Side-chain substitutions in a minibinder against a PepSY domain-containing protein

The site on the PepSY domain-containing protein of Nitrococcus mobilis poses a problem of mixed chemistry. Its helices and strands place aliphatic side chains among acidic and basic ones, so a binder has to cover nonpolar surface while accommodating charges that are costly to strip of water. All structures and effects on binding described here came from computational prediction, not from laboratory measurement.

Target sequence: MFAVMRNRFTGLALLLLGSLTHAEELDQDDARRLLEAGAIRPLSVILQTAQATRPGRVLEVELERESGQVIYEVEVIDRRGRIWELHIDAATGRLLRTEREK

Starting binder sequence, a helical minibinder of 83 residues: SRESREDALFYLVLQEVAGGDPEAQRVIRNLFATAPLPNARAVVRALRRNGFDVTLESLRRAVVEYAREHGLDPALFDAAFAQ

The two are predicted to dock like this:
Amino acid sequence: MFAVMRNRFTGLALLLLGSLTHAEELDQDDARRLLEAGAIRPLSVILQTAQATRPGRVLEVELERESGQVIYEVEVIDRRGRIWELHIDAATGRLLRTEREK
Amino acid sequence: SRESREDALFYLVLQEVAGGDPEAQRVIRNLFATAPLPNARAVVRALRRNGFDVTLESLRRAVVEYAREHGLDPALFDAAFAQ
């Protein structure tokens, strides 16, 4: 369903982050259709990018659509216990950004 | 807020585990297209109905081996293997 800005946050900060709330979580039906169509790379390719970027243990993998682009979000915990969120282009396997998770 | 996140990962891993066997991949794809939120028992049942020699234990072992090989936490699949 279409993402909606929520008013439970401070309004000005939320307005500046409104475009970030346009990400839609994709379900198993979406993943199945995308994989069958060849629109996303195999999971092993994505996990290889993640390990090359942040060695560690993957705690979560999510498939999302953000501004028309399909993205794998990969959570990794490193040896020091820091948690990182990696955004990887699902069509190419290319790392887009890395964020320290709060 | 749905189980769909876990189901998406489970499906993706199953297709990797079934890699190299197009018939197994087809059976898994068809199961997920027609049943909501299939668990590991449903996968085993569908594969066995189509002639594959698979058990819940052998499927779990294959998924855990894939997880270890690729740095995934095996606990991510606990829900799929719960009864």

Each mutant was built on the incumbent, the best design up to that point, and compared with it. All substitutions were in the binder, and residues of the target are identified as such.

Asn30Glu replaced a residue in helix 2 that had no steady contact with the target. The substitution was predicted to be beneficial for binding, and the mutant became the incumbent. Glu30 made no steady contact either, although binder Glu16 gained packing against target Pro42. The contacts did not explain the gain well; an indirect effect, such as glutamate's greater helix propensity, was possible.

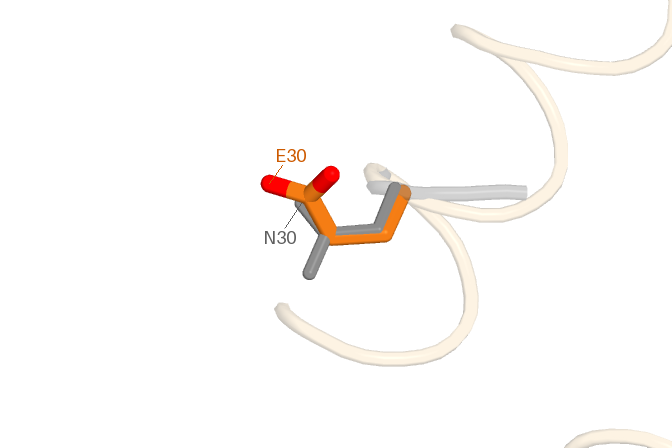
Asn30Glu, with the old side chain in gray and the new in orange; target residues, blue in the close-ups, are too distant to be drawn here. In every panel, a dashed line is a polar contact in that particular model; the text follows the consensus of the predictions, so the two can differ.

Leu76Ala shortened a side chain in helix 5 that had rested against target Leu59. It reduced the predicted affinity and was not kept. Ala76 had no steady contact with the target, suggesting that a methyl group was too short to cover this nonpolar strand residue.

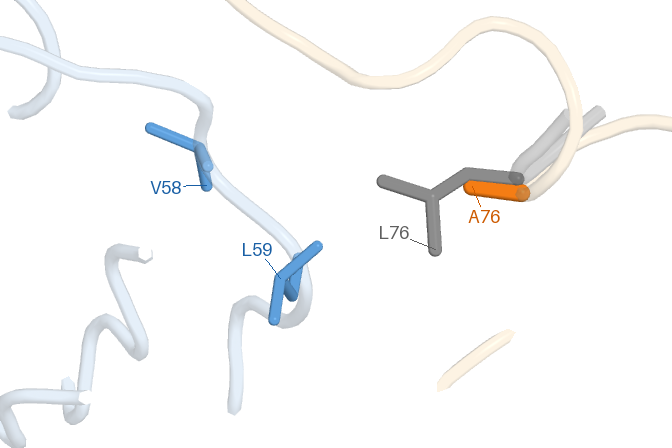
Leu76Ala with target Val58 and Leu59.

Tyr66Phe removed the hydroxyl from a helix 4 residue that had hydrogen-bonded to the backbone of target Ser44. Its computed affinity came out about even, and the incumbent stayed. Phe66 lay against target Ser44 and Leu47, while binder Glu16 gained a hydrogen bond to the backbone of target Leu43. These contacts may have offset the lost bond.

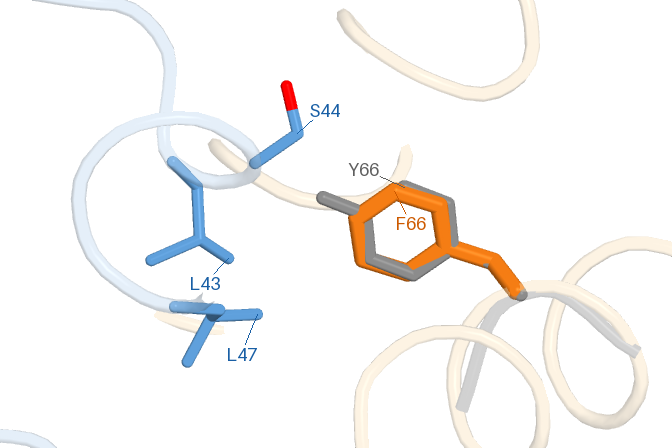
Tyr66Phe with target Leu43, Ser44 and Leu47.

Leu76Phe put an aromatic ring in place of the leucine touching target Leu59. It was expected to leave binding essentially as it was, and was not adopted. Phe76 reached both Val58 and Leu59 of the target, but a few contacts elsewhere lapsed, including the packing of binder Asp73 on target Arg57. The ring appeared to be an adequate nonpolar replacement with no net advantage.

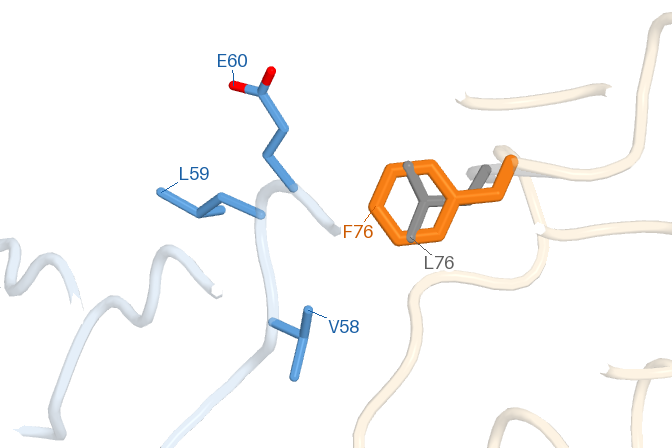
Leu76Phe with target Val58, Leu59 and Glu60.

Asp73Pro altered a loop residue that had packed and formed a salt bridge with target Arg57, and whose backbone had hydrogen-bonded to that of target Val58. Predicted binding was about unchanged, so Asp73 remained. Proline, which has neither a charge nor an amide hydrogen, only grazed target Val58. New packing by binder Ala8 and Leu9, on target Gln28 and Leu43 respectively, or a stiffer loop may have compensated.

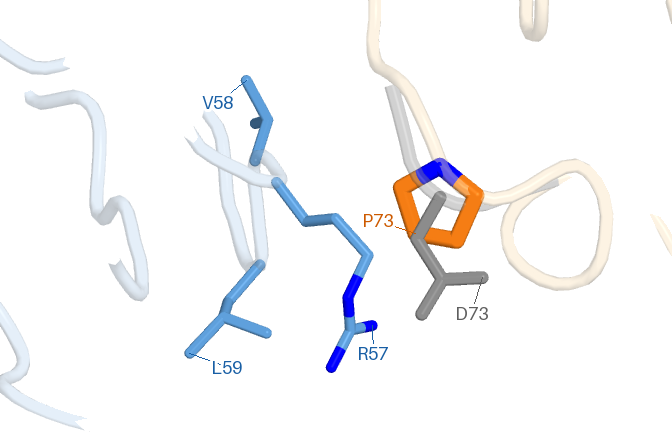
Asp73Pro with target Arg57, Val58 and Leu59.

Phe32Thr exchanged a helix 2 residue that had leaned on target Gln28 and hydrogen-bonded to it through the backbone. The substitution was neutral for modelled binding and was not retained. Thr32 still packed on and hydrogen-bonded to that glutamine, and binder Tyr11 now touched it too. The ring therefore seemed dispensable in this background, where the polar contact survived.

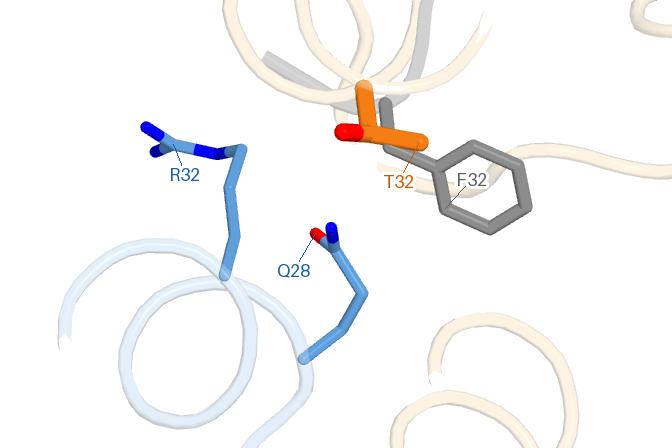
Phe32Thr with target Gln28 and Arg32.

Glu16Gln removed the charge from a helix 1 residue that had contacted target Pro42 and Leu43 and hydrogen-bonded to both the side chain and backbone of target Ser44. It sharply reduced the predicted affinity and was discarded. Gln16 kept the hydrogen bonds but lost the proline contact, and farther away binder Arg5 lost its salt bridge to target Glu60. Target Ser44 lies near the start of a helix, where free amide groups favor an anion, so a neutral side chain probably made weaker bonds in the same place.

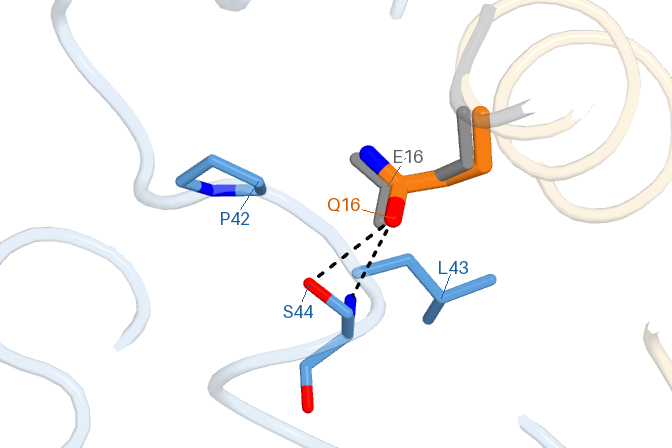
Glu16Gln with target Pro42, Leu43 and Ser44.

Ala33Arg lengthened a helix 2 residue that had sat against target Arg32. In the prediction, this mutant came out roughly level with the incumbent, which was kept. Arg33 packed on the same arginine and gained no salt bridge. Its flexible chain presumably let the two positive charges stay apart.

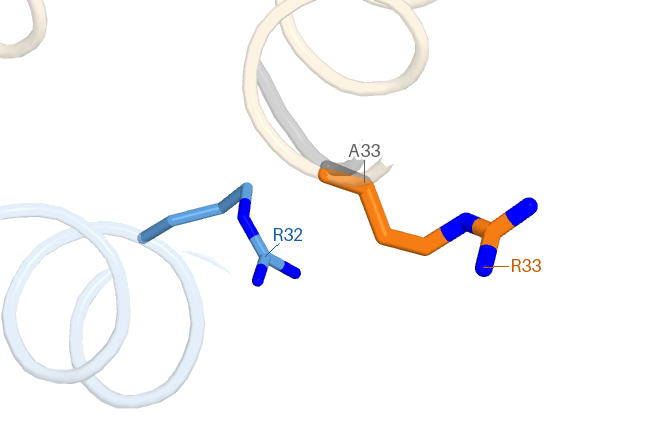
Ala33Arg with target Arg32.

Ala35Lys introduced a positive charge at a loop position with no steady target contact. It was expected to improve binding, and the mutant became the incumbent, carrying Asn30Glu + Ala35Lys. Lys35 formed a salt bridge with target Asp29. In addition, binder Ala8 and Leu37 settled against target Gln28, and binder Phe32 gained a backbone hydrogen bond to target Arg32. The charge pair probably drew this part of the binder closer to the target helix.

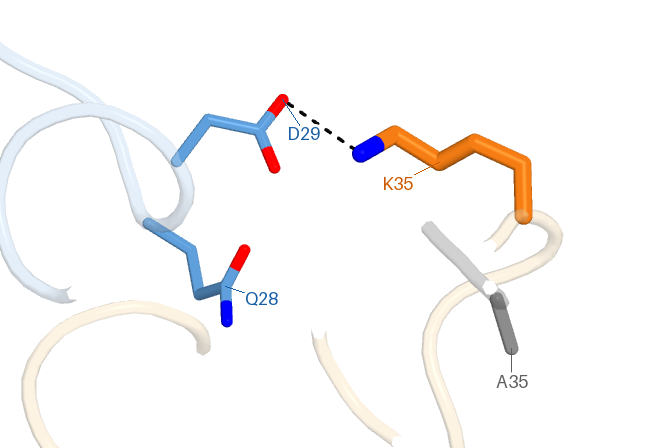
Ala35Lys with target Gln28 and Asp29.

Lys35Leu replaced the lysine paired with target Asp29 by an uncharged side chain. Modelled binding was reduced, and Lys35 stayed. The leucine found no steady partner, and the recently gained contacts of binder Phe32 with target Arg32 and binder Leu37 with target Gln28 disappeared. As neither alanine nor leucine matched lysine, the benefit most likely came from charge rather than bulk.

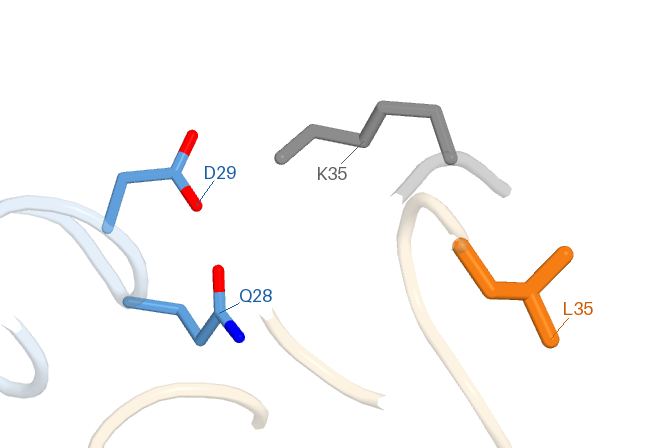
Lys35Leu with target Gln28 and Asp29.

Phe32Trp enlarged the ring of a residue that now packed on target Gln28 and made backbone hydrogen bonds to target Gln28 and Arg32. It was predicted to be strongly detrimental and was rejected. Trp32 still touched the glutamine, but both hydrogen bonds were gone. The indole may have held the binder backbone away from its partners.

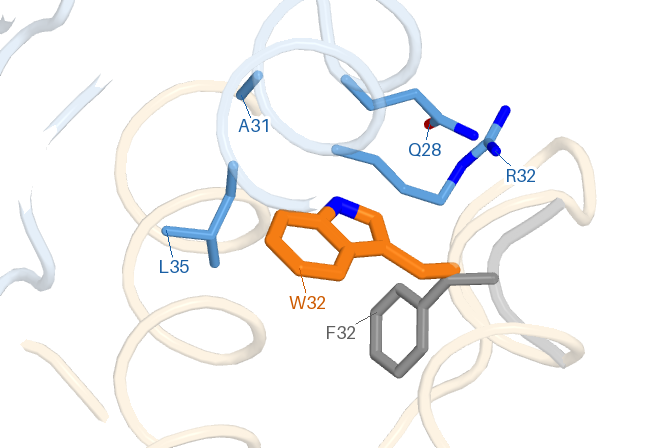
Phe32Trp with target Gln28, Ala31, Arg32 and Leu35.

Leu76Phe was then made in the incumbent containing Lys35, where Leu76 still contacted target Leu59. The substitution was neutral with respect to predicted affinity and was not carried forward. Phe76 preserved that contact, while binder Asp73 lost its hold on target Arg57 and Val58. Taken together, the mutants at position 76 suggested a need for enough nonpolar bulk to reach target Leu59, with no reward for more.

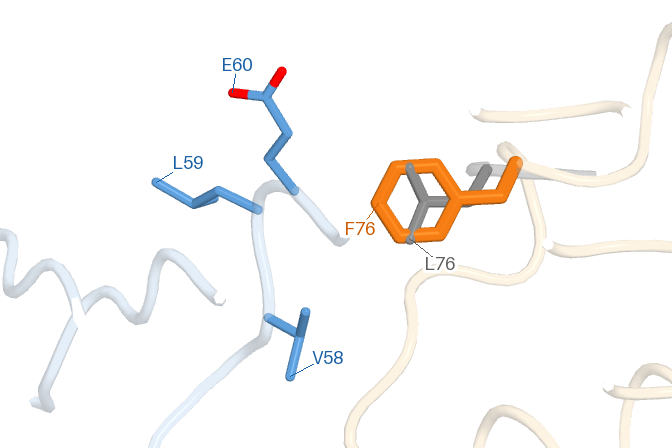
Leu76Phe in the Lys35 background with target Val58, Leu59 and Glu60.

Ser4Ala removed a hydroxyl in helix 1 that had only brushed target Glu25, Leu26 and Asp27. Its computed affinity came out close to that of the incumbent, and Ser4 was kept. Ala4 made only a marginal contact with target Glu25, consistent with a peripheral position whose hydroxyl contributed little.

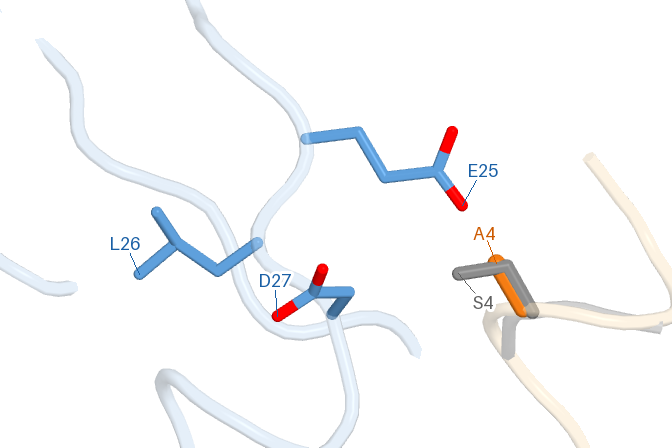
Ser4Ala with target Glu25, Leu26 and Asp27.

Leu9Glu placed an acid in helix 1 where leucine had packed against target Val61. It was expected to weaken binding severely and was not kept. The complex could not be modelled with confidence, so no new contacts could be assigned. A likely cause was the cost of burying a carboxylate against valine, on a strand that already carried target Glu60 and Glu62.

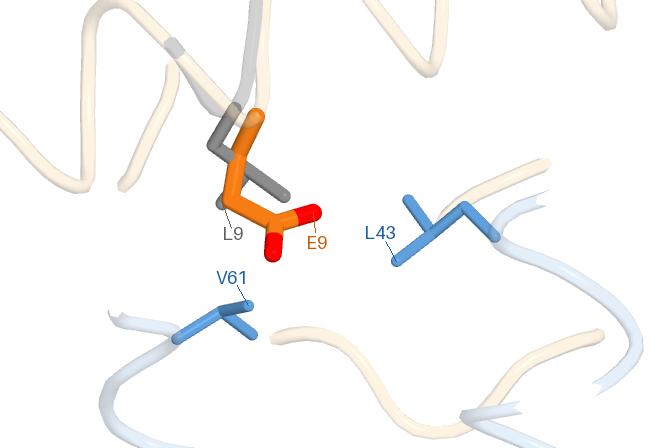
Leu9Glu, laid onto the earlier design's pose, with target Leu43 and Val61.

Ala33Val added branching to a residue that, in this incumbent, lay only lightly against target Arg32. Predicted binding was greatly reduced, and the incumbent stood. Val33 packed on the arginine, but neighboring binder Phe32 lost both backbone hydrogen bonds and binder Ala8 lost contact with target Gln28. Since the longer arginine had been tolerated in an earlier background, the likely difficulty was branching next to the backbone, which suits a helix poorly.

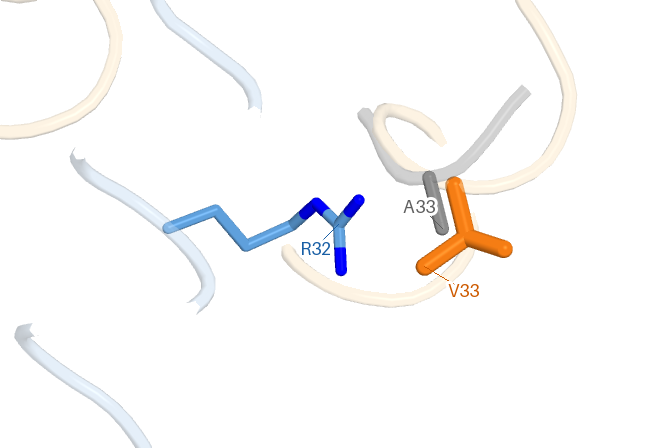
Ala33Val, with the old binder laid onto the new pose, and target Arg32.

Phe32Leu put an aliphatic side chain at the position that packed on target Gln28 and hydrogen-bonded to target Gln28 and Arg32. It was strongly detrimental to modelled binding and was dropped. Leu32 touched both residues but bonded to neither, and the salt bridge from binder Lys35 to target Asp29 was lost. Size alone could not explain this position: the tolerated threonine kept a hydrogen bond to target Gln28, whereas tryptophan and leucine did not. That pointed to local geometry, although threonine was tested only before Lys35 was introduced.

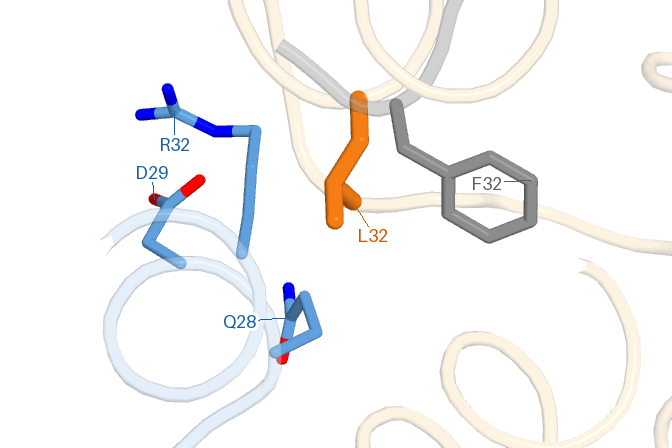
Phe32Leu with target Gln28, Asp29 and Arg32.

The best design overall was Asn30Glu + Ala35Lys. It had a confidently modelled interface and was predicted to bind far better than the starting design.

Final binder sequence: SRESREDALFYLVLQEVAGGDPEAQRVIRELFATKPLPNARAVVRALRRNGFDVTLESLRRAVVEYAREHGLDPALFDAAFAQ

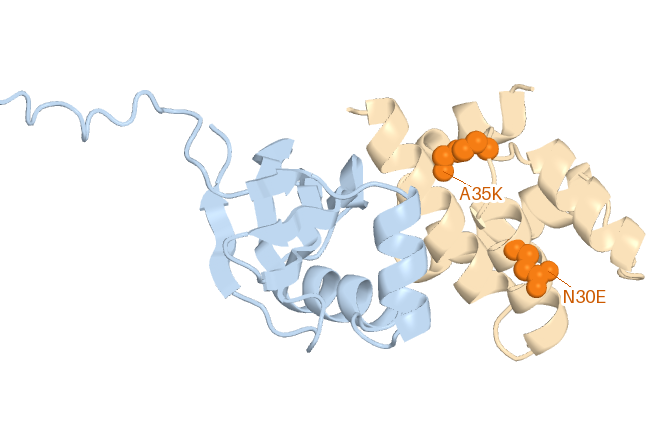
The final complex, with the target in pale blue, the binder in pale orange and the side chains that differ from the start as orange spheres.

The predictions favored a binder with nonpolar side chains against the target's strand: leucine at position 9 for target Val61, and leucine or phenylalanine at 76 for target Leu59. Around these, they favored glutamate at 16 for target Ser44, lysine at 35 for target Asp29 and, for unclear reasons, glutamate at 30. Position 32 did best with residues that preserved hydrogen bonding to target Gln28, with phenylalanine retained beside alanine at 33. Positions 4, 66 and 73 tolerated the replacements tried. Other contacts, including binder Leu12 on target Leu43 and Tyr72 and binder Arg5 with target Glu60, were present but never varied. The predictions disfavored an acid at 9, loss of charge at 16 or 35, truncation at 76, valine at 33, and tryptophan or leucine at 32.